# Reading an interface swap by swap: a nanobody on a Knr4/Smi1-like domain

## How the starting design sits

The target is a Knr4/Smi1-like domain-containing protein from Micromonosporaceae, and the chain used here may be only one domain of it. The binder is a nanobody of 117 residues. Every structure and every verdict on binding below is computed; nothing has been measured. Both chains are numbered straight through from their first residue, so the nanobody numbers follow no antibody scheme.

Target sequence: MFGASAHRFELGSPLTDDEVTAFEREHGVSLPEDYRGFITTIGNGGPGRWGGAGPYYGLHPLHDWATSLWGMPEPNTLATPFPAEPGRVFSDWPSEVAPGDDDEPYCGTLALSDQGCGYLSILVVSGTARGRVTDNSDVPAGPGFTSDADFLSWYERWLDAVLAGATHFR

Starting design: QVQLQESGGGLVQAGGSLRLSCAASGSISNFAELGWYRQAPGKQRELVAVIVIIRIKYADSVKGRFTISRDNAKNTVYLQMDSLRPEDTAVYYCNAAKGIFSEEQYWGQGTQVTVSS

In silico complex, binder last:
Amino acid sequence: MFGASAHRFELGSPLTDDEVTAFEREHGVSLPEDYRGFITTIGNGGPGRWGGAGPYYGLHPLHDWATSLWGMPEPNTLATPFPAEPGRVFSDWPSEVAPGDDDEPYCGTLALSDQGCGYLSILVVSGTARGRVTDNSDVPAGPGFTSDADFLSWYERWLDAVLAGATHFR
Amino acid sequence: QVQLQESGGGLVQAGGSLRLSCAASGSISNFAELGWYRQAPGKQRELVAVIVIIRIKYADSVKGRFTISRDNAKNTVYLQMDSLRPEDTAVYYCNAAKGIFSEEQYWGQGTQVTVSS
């Protein structure tokens, strides 16, 4: 399992409904319901960005939704629609949608987890692909969406793989 | 840091039911593993049931008869045991672990379940 040596598989404390509502109002979005339910009832990422309880190098807590890959996000970056969707093929992603140095091709996305080598799994929060998981790879044809229907399906696939390799440990 | 206390054990006839409770002294809502284990005399401790984040796993010997659940507001984990058999006789222990492979874990003192034929 990638990231297992760095990954403690520990959960961060769940956020309250009020805390998530405040985040949604600040950014002008409505988080996908299954992700929102997960972070309010199960856990908010790991105990830190690298702390665990979700794919490869840990599941990001909500407050670490932006990545260092594109620096400090502008206001309303999360509310601006992500331009990619399943089945859309680009000629020159991301330059086709973000030709200038100040353009943001990964608007409308929330960082879920590092995959290694600077790549992230991301949740689409705004745009046609809202609720789907993809990555921030810069292949010219565009980001590769996973086959998972939503955040929970993506998370469950990872968890089932972890548990399939496990004998009981305690 | 966290203390676990089991209750609900006792003597019951085969075919009967018991409900075990495991009360935690503090919040366990974000623990990645919450589980029940048992140890019969002369045997190694074995898994009975565990909640791992959003998945539940049961030992084959108890599937369909036992149900694990939790109530985060009460910091309590439950084991509903139905259709009990004499081979279910054991000391039942509650375990809570911070992460799937984390060494940070806590055990209860155990509660005796005795199933008579």
């Amino acid at each position: 399992m990638f990231g297992a040596s760095a990954h403690r598989f520990e959960l961060g404390s769940p956020l309250t409904d009020d805390e998530v509502t405040a985040f949604e109002r600040e950014h002008g979005v409505s988080l996908p319901e299954d992700y929102r339910g997960f972070i309010t009832t199960i856990g908010n990422g790991g105990p830190g960005r690298w702390g665990g309880a979700g794919p490869y190098y840990g599941l990001h807590p909500l407050h670490d939704w932006a990545t260092s890959l594109w620096g400090m996000p502008e206001p309303n970056t999360l509310a601006t629609p992500f331009p990619a969707e399943p089945g859309r093929v680009f000629s020159d992603w991301p330059s086709e949608v973000a030709p200038g140095d100040d353009d943001e091709p990964y608007c409308g996305t929330l960082a879920l987890s590092d995959q290694g080598c600077g790549y992230l799994s991301i949740l689409v929060v705004s745009g046609t692909a809202r609720g789907r998981v993809t990555d921030n790879s810069d292949v010219p044809a565009g980001p590769g969406f996973t086959s998972d229907a939503d955040f929970l399906s993506w998370y469950e696939r990872w968890l089932d793989a972890v548990l399939a390799g496990a004998t009981h440990f305690r | 840091q966290v203390q676990l206390q089991e209750s609900g054990g006792g003597l019951v006839q085969a075919g009967g039911s018991l409900r075990l409770s495991c009360a935690a002294s503090g919040s366990i809502s974000n623990f990645a593993e919450l589980g029940w284990y048992r140890q019969a005399p002369g045997k190694q401790r074995e898994l009975v049931a565990v909640i791992v984040i959003i998945r539940i796993k049961y030992a084959d010997s108890v599937k369909g008869r036992f149900t694990i659940s939790r109530d985060n507001a009460k910091n309590t984990v439950y084991l509903q045991m139905d259709s009990l058999r004499p081979e279910d006789t054991a000391v039942y222990y509650c375990n809570a672990a911070k992460g799937i492979f984390s060494e940070e874990q806590y055990w209860g003192q155990g509660t005796q379940v005795t199933v008579s034929s």

In the modelled complex, the nanobody's second loop lies on the target's helices. Binder Ile53 and Ile54 rest on a greasy patch that includes target Phe38, Ile42, Tyr155 and Leu159, while binder Arg55 forms salt bridges with target Glu156 and Asp160. In the first loop, Asn30 hydrogen-bonds to the backbone of target Leu11, and Glu33 pairs with Arg170 at the target's C-terminal end. The third loop runs along target Phe9 and Glu10 and also reaches Arg170.

Each round below makes two swaps at once in the current lead, the best design so far.

## The first loop and the target's tail

What happens with leucine in place of Phe31 and leucine in place of Asn95? The design ranks about level with the start, which remains the current lead. Binder Phe31 only grazes target Leu11, and its replacement makes no steady contact. At position 95, leucine still packs against target Arg170, as asparagine does. Neither side chain seems to carry much of the predicted binding, although nearby contacts with Arg170 from Ile100 and Trp107 are lost.

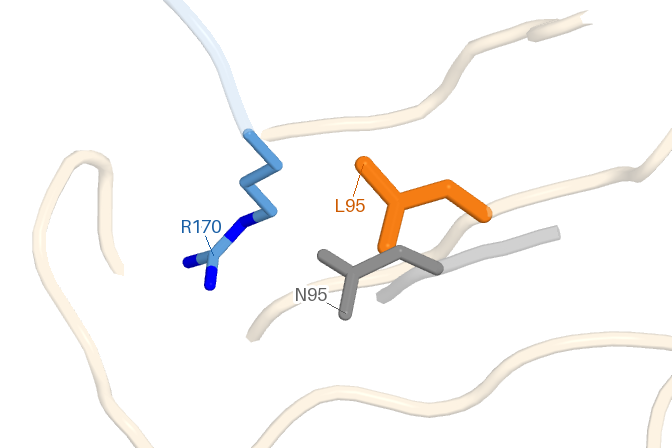
Leucine (orange) in place of Asn95 (gray) on the binder, beside target Arg170 (blue). Dashes in these pictures mark polar contacts in a single prediction; the text follows the consensus of the predictions, so the two can differ.

Can the second loop do without its charge, with leucine in place of Arg55 and aspartate in place of Ser29? The model sees no real difference, and the lead stands. Leu55 still packs on target Glu156 and Leu159 but gives up both salt bridges, as an uncharged side chain must. Asp29 settles against target Pro14. New contacts elsewhere, such as binder Leu47 on target Phe169, may offset the loss.

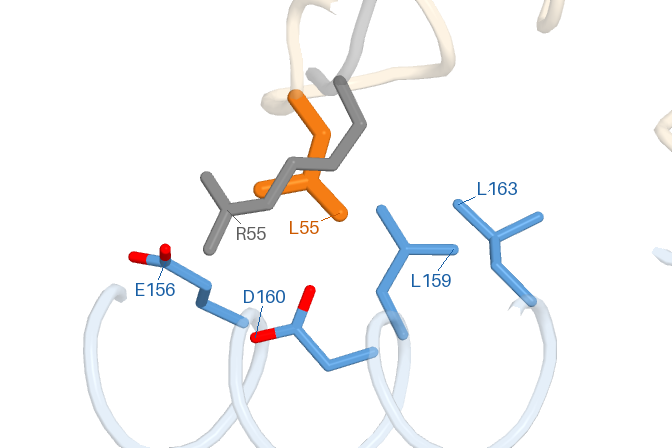
Leucine in place of Arg55, with target Glu156, Leu159, Asp160 and Leu163.

Would larger or greasier side chains help, with tryptophan in place of Glu33 and isoleucine in place of Lys98? This version is less likely to bind, by the model, so the lead is kept. Trp33 packs on target Phe169 and Arg170, but the salt bridge from Glu33 to Arg170 is gone. Ile98 still touches target Glu10, now without a positive charge to suit that acid. Lost charge pairing is a plausible reason, though the round cannot say which swap matters more.

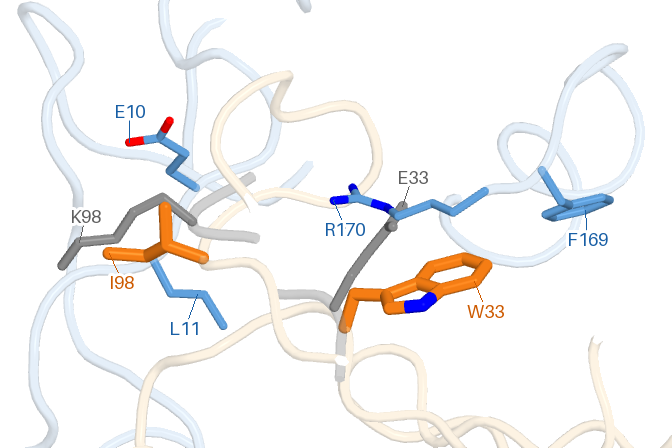
Tryptophan in place of Glu33 and isoleucine in place of Lys98, near target Glu10, Leu11, Phe169 and Arg170.

How much rides on Asn30, if serine takes its place and glycine replaces Ala97? The ranking hardly moves, and the lead is unchanged. Serine is shorter, and it only brushes the stretch from Leu11 to Ser13 where asparagine packs and hydrogen-bonds. Gly97 makes no steady contact, and several bonds to target Arg170 disappear as well. The contacts do not explain why the prediction holds up so well.

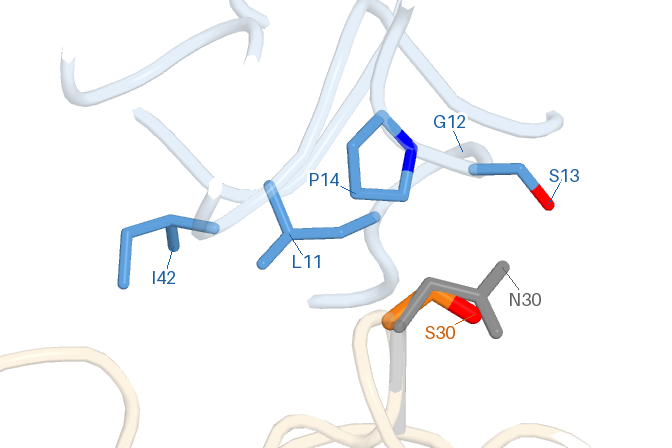
Serine in place of Asn30, near target Leu11, Gly12, Ser13, Pro14 and Ile42.

## The second loop on the helices

What if the charge at position 55 stays but its carrier changes, with lysine in place of Arg55, while glycine takes the place of Phe101? This pair is more likely to bind, by the model, and becomes the current lead. Lys55 keeps the packing and both salt bridges of the arginine. Phe101 had packed on target Phe9; Gly101 instead hydrogen-bonds through its backbone to target His168. Binder Glu33 leaves Arg170 and now packs on His168 and Phe169. The small glycine may allow this closer fit around the tail, but the two swaps are not separated.

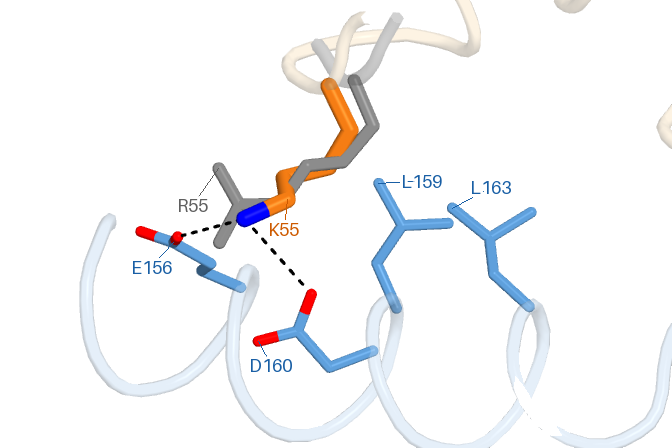
Lysine in place of Arg55, with target Glu156, Leu159, Asp160 and Leu163.

Does the greasy patch accept a polar residue, with serine in place of Ile53 and isoleucine in place of Val50? The design ranks far lower, and the lead stays as it was. Ile53 packs on target Leu11, Phe38, Tyr155 and Leu159; Ser53 keeps only Tyr155, to which it adds a hydrogen bond. Ile50 still packs on target Phe169, just as valine does. A small polar side chain probably fills this oily surface poorly, though the swap at position 50 could share the blame.

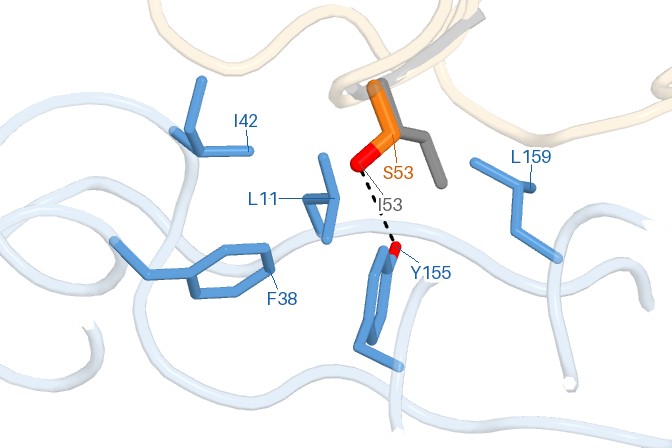
Serine in place of Ile53, with target Leu11, Phe38, Ile42, Tyr155 and Leu159.

Is a slightly smaller side chain enough next door, with valine in place of Ile54 and arginine in place of Gly101? The model ranks this one lower, and the lead holds. Val54 keeps its predecessor's packing on target Phe38, Tyr155 and Glu156. Arg101 finds no steady partner, and the backbone hydrogen bond to His168 is lost, along with Glu33's contacts to His168 and Phe169. The bulky arginine may disturb the tail region, which would make position 101 the likelier culprit.

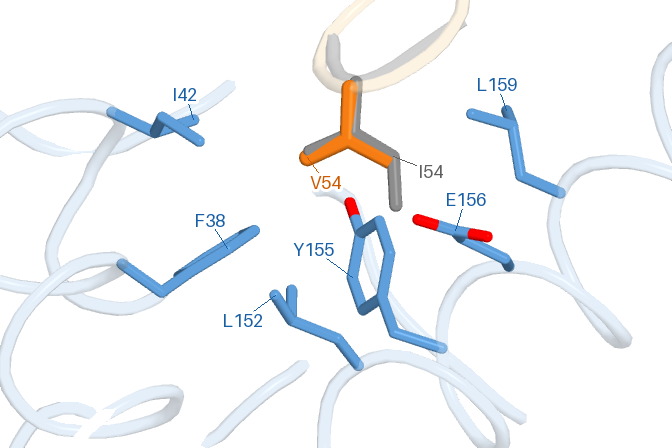
Valine in place of Ile54, with target Phe38, Ile42, Leu152, Tyr155, Glu156 and Leu159.

Can leucine replace Lys55 in this newer lead, alongside tryptophan in place of Ala32? Predicted binding drops sharply, and the lead is retained. The model cannot settle on a placement for the complex, so there are no new contacts to read. Lys55 holds salt bridges to target Glu156 and Asp160 that leucine cannot make, yet leucine at this position was tolerated in the starting design. The large tryptophan, or the pairing itself, may therefore matter too.

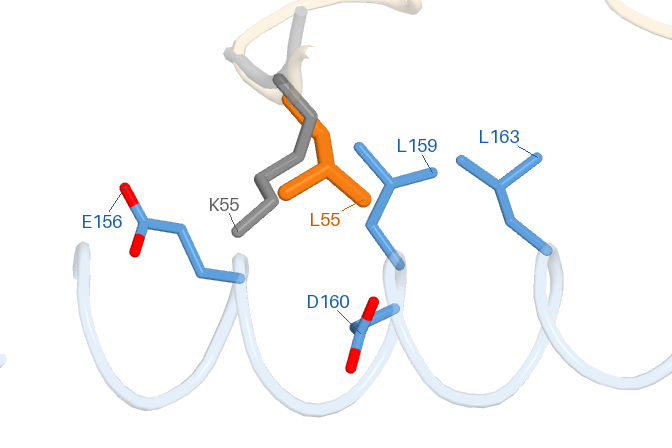
Leucine in place of Lys55, with target Glu156, Leu159, Asp160 and Leu163.

## The edges of the first two loops

What does a greasy side chain do at the end of the second loop, with leucine in place of Lys57 and aspartate in place of Glu103? The result is more likely to bind, by the model, and it takes over as the current lead. Lys57 merely grazes target Phe169, whereas Leu57 packs on it, a natural match between two hydrophobic side chains. Residue 103 has no steady contact before or after. The contacts therefore point to position 57, without proving it.

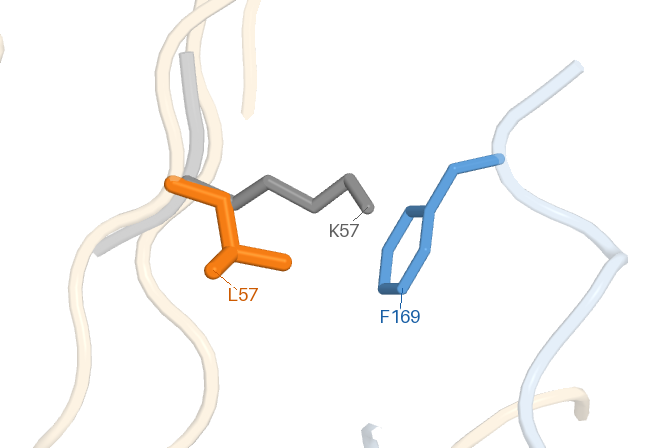
Leucine in place of Lys57, beside target Phe169.

Could Ala32 usefully grow, with leucine in its place and isoleucine in place of Val50? By the model, this design is less likely to bind, and the lead is not replaced. Leu32 gains packing on target Glu10 and Leu11, and Ile50 keeps its hold on Phe169. Meanwhile Asn30 loses its hydrogen bond to the backbone of Leu11 and its packing on Gly12 and Ser13. The added bulk at position 32 may push its neighbor away.

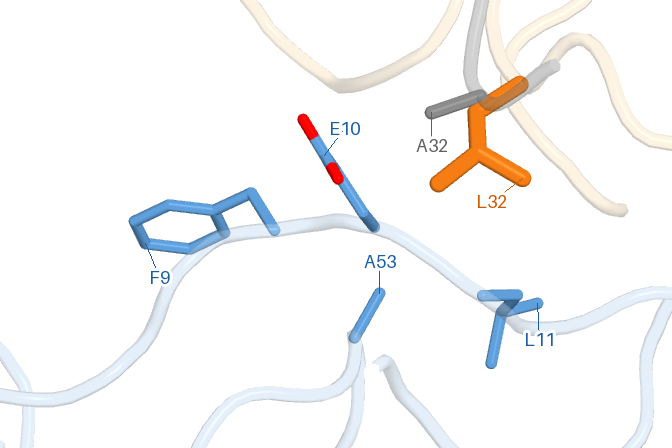
Leucine in place of Ala32, near target Phe9, Glu10, Leu11 and Ala53.

What about going smaller, with glycine in place of Ala32 and threonine in place of Lys55? This ranks far lower, and the lead remains. Thr55 packs only on target Leu163 and carries no charge for Glu156 or Asp160. The whole pose shifts: Glu33 swings from His168 back to Arg170, and Leu47 comes off Phe169. Losing the salt bridges is a reasonable suspect, but Gly32 changes at the same time.

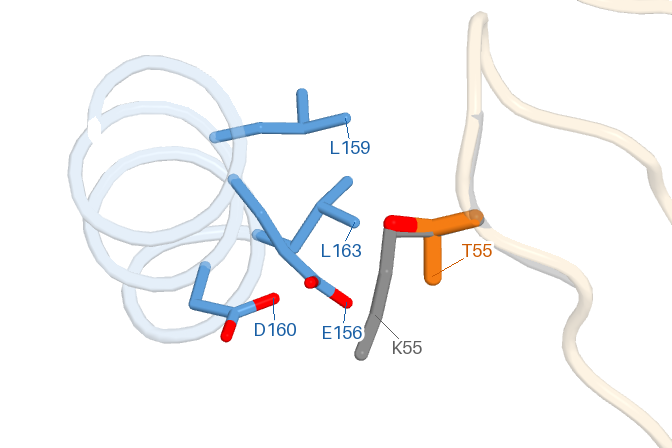
Threonine in place of Lys55, with target Glu156, Leu159, Asp160 and Leu163.

Might an aromatic ring serve at position 55, with phenylalanine in place of Lys55 and leucine in place of Glu33? The model puts this far below the current lead, which stays. It finds no placement it trusts. Both swaps remove a charged side chain with defined partners: Lys55 with target Glu156 and Asp160, and Glu33 with His168. Either loss could hurt, and the round does not tell them apart.

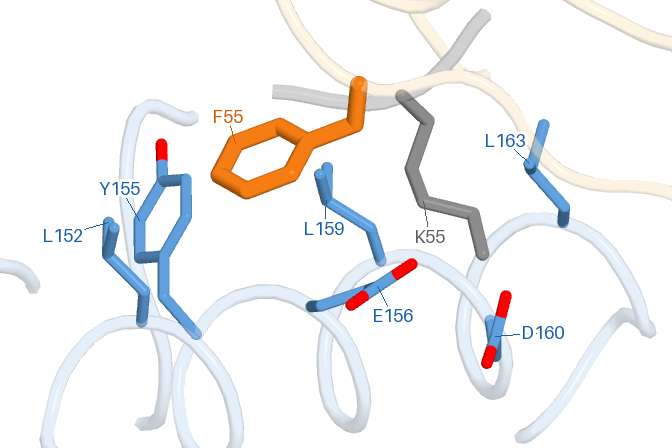
Phenylalanine in place of Lys55, with target Leu152, Tyr155, Glu156, Leu159, Asp160 and Leu163.

## The first and third loops together

What follows from aspartate in place of Asn30 and arginine in place of Ala97? The design ranks higher and becomes the current lead. Asp30 exchanges asparagine's hydrogen bond to the backbone of Leu11 for one to target Ser13. Arg97 packs on target His168, where alanine makes no steady contact, probably because the longer side chain can reach it. The credit belongs to the pair.

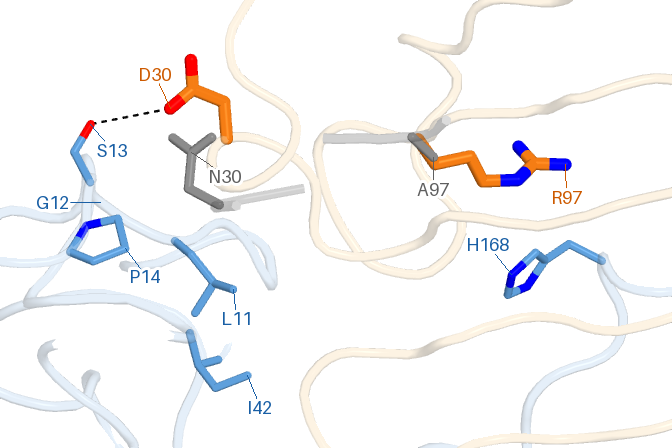
Aspartate in place of Asn30 and arginine in place of Ala97, near target Leu11, Gly12, Ser13, Pro14, Ile42 and His168.

Are close relatives good enough in the third loop, with lysine in place of Arg97 and valine in place of Ile100? Predicted binding falls a long way, and the lead stands. Lys97 keeps the positive charge but not the contact with His168. Val100 retains its backbone pairing with target Phe9 yet no longer packs on Val162, as might be expected of a smaller side chain. Gly101's backbone bond to His168 goes too.

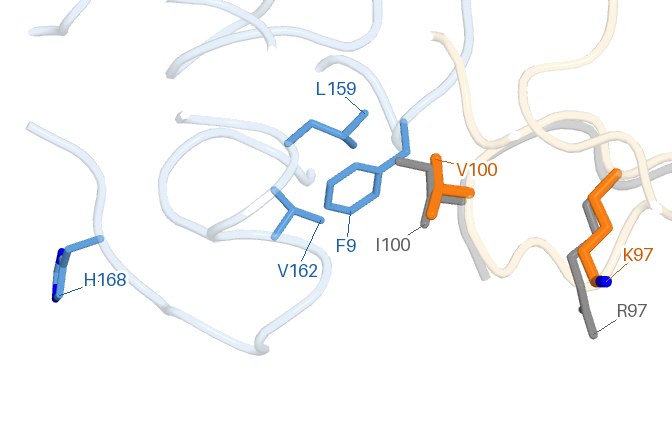
Valine in place of Ile100 and lysine in place of Arg97, near target Phe9, Leu159, Val162 and His168.

Do small polar residues suit both loops, with asparagine in place of Lys55 and serine in place of Gly101? The model ranks this far lower and leaves the lead in place. It offers no dependable pose, so the contacts cannot explain the fall. Asparagine does lack the charge behind Lys55's salt bridges, which may contribute.

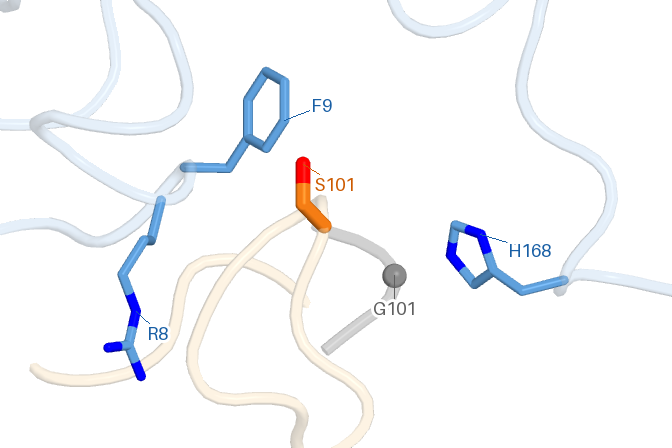
Serine in place of Gly101, laid onto the earlier design's pose, near target Arg8, Phe9 and His168.

## The best design

The best design overall is the lead from the round that brings in Asp30 and Arg97. It also carries Lys55, Leu57, Gly101 and Asp103, and by the model it is far more likely to bind than the start.

Final design: QVQLQESGGGLVQAGGSLRLSCAASGSISDFAELGWYRQAPGKQRELVAVIVIIKILYADSVKGRFTISRDNAKNTVYLQMDSLRPEDTAVYYCNARKGIGSDEQYWGQGTQVTVSS

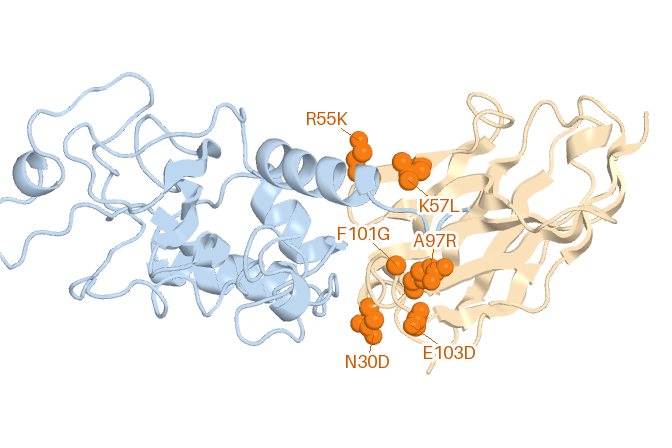
The whole final complex, with the target in pale blue, the binder in pale orange and the side chains that differ from the start as orange spheres.

## What this target wants from a binder

The predictions favor a second loop that is greasy in the middle and positively charged beside it. Isoleucine at 53 and 54 covers the helix patch around target Phe38 and Tyr155; serine at 53 fares badly, while valine at 54 is never tested alone. At 55, a basic side chain suits target Glu156 and Asp160. Uncharged replacements for Lys55 all rank far lower, always with a second swap, though leucine for the original arginine made little difference. Leucine at 57 appears to suit Phe169.

Around the target's tail, the predictions favor glutamate at 33, glycine at 101 and arginine at 97, all near His168. Isoleucine at 100 lies along Phe9 and Val162. A small polar or acidic residue at 30 fits the Leu11 to Ser13 stretch, with aspartate in the best design.

The patterns to avoid are polar residues on the greasy patch, loss of charge at 55, and side chains larger than glycine at 101. Changing Ala32 in either direction, or Val50 to isoleucine, never helps here, but each was tried only alongside another swap. One question is left open: binder Glu104 sits near target Glu10, a like charge that no round tests.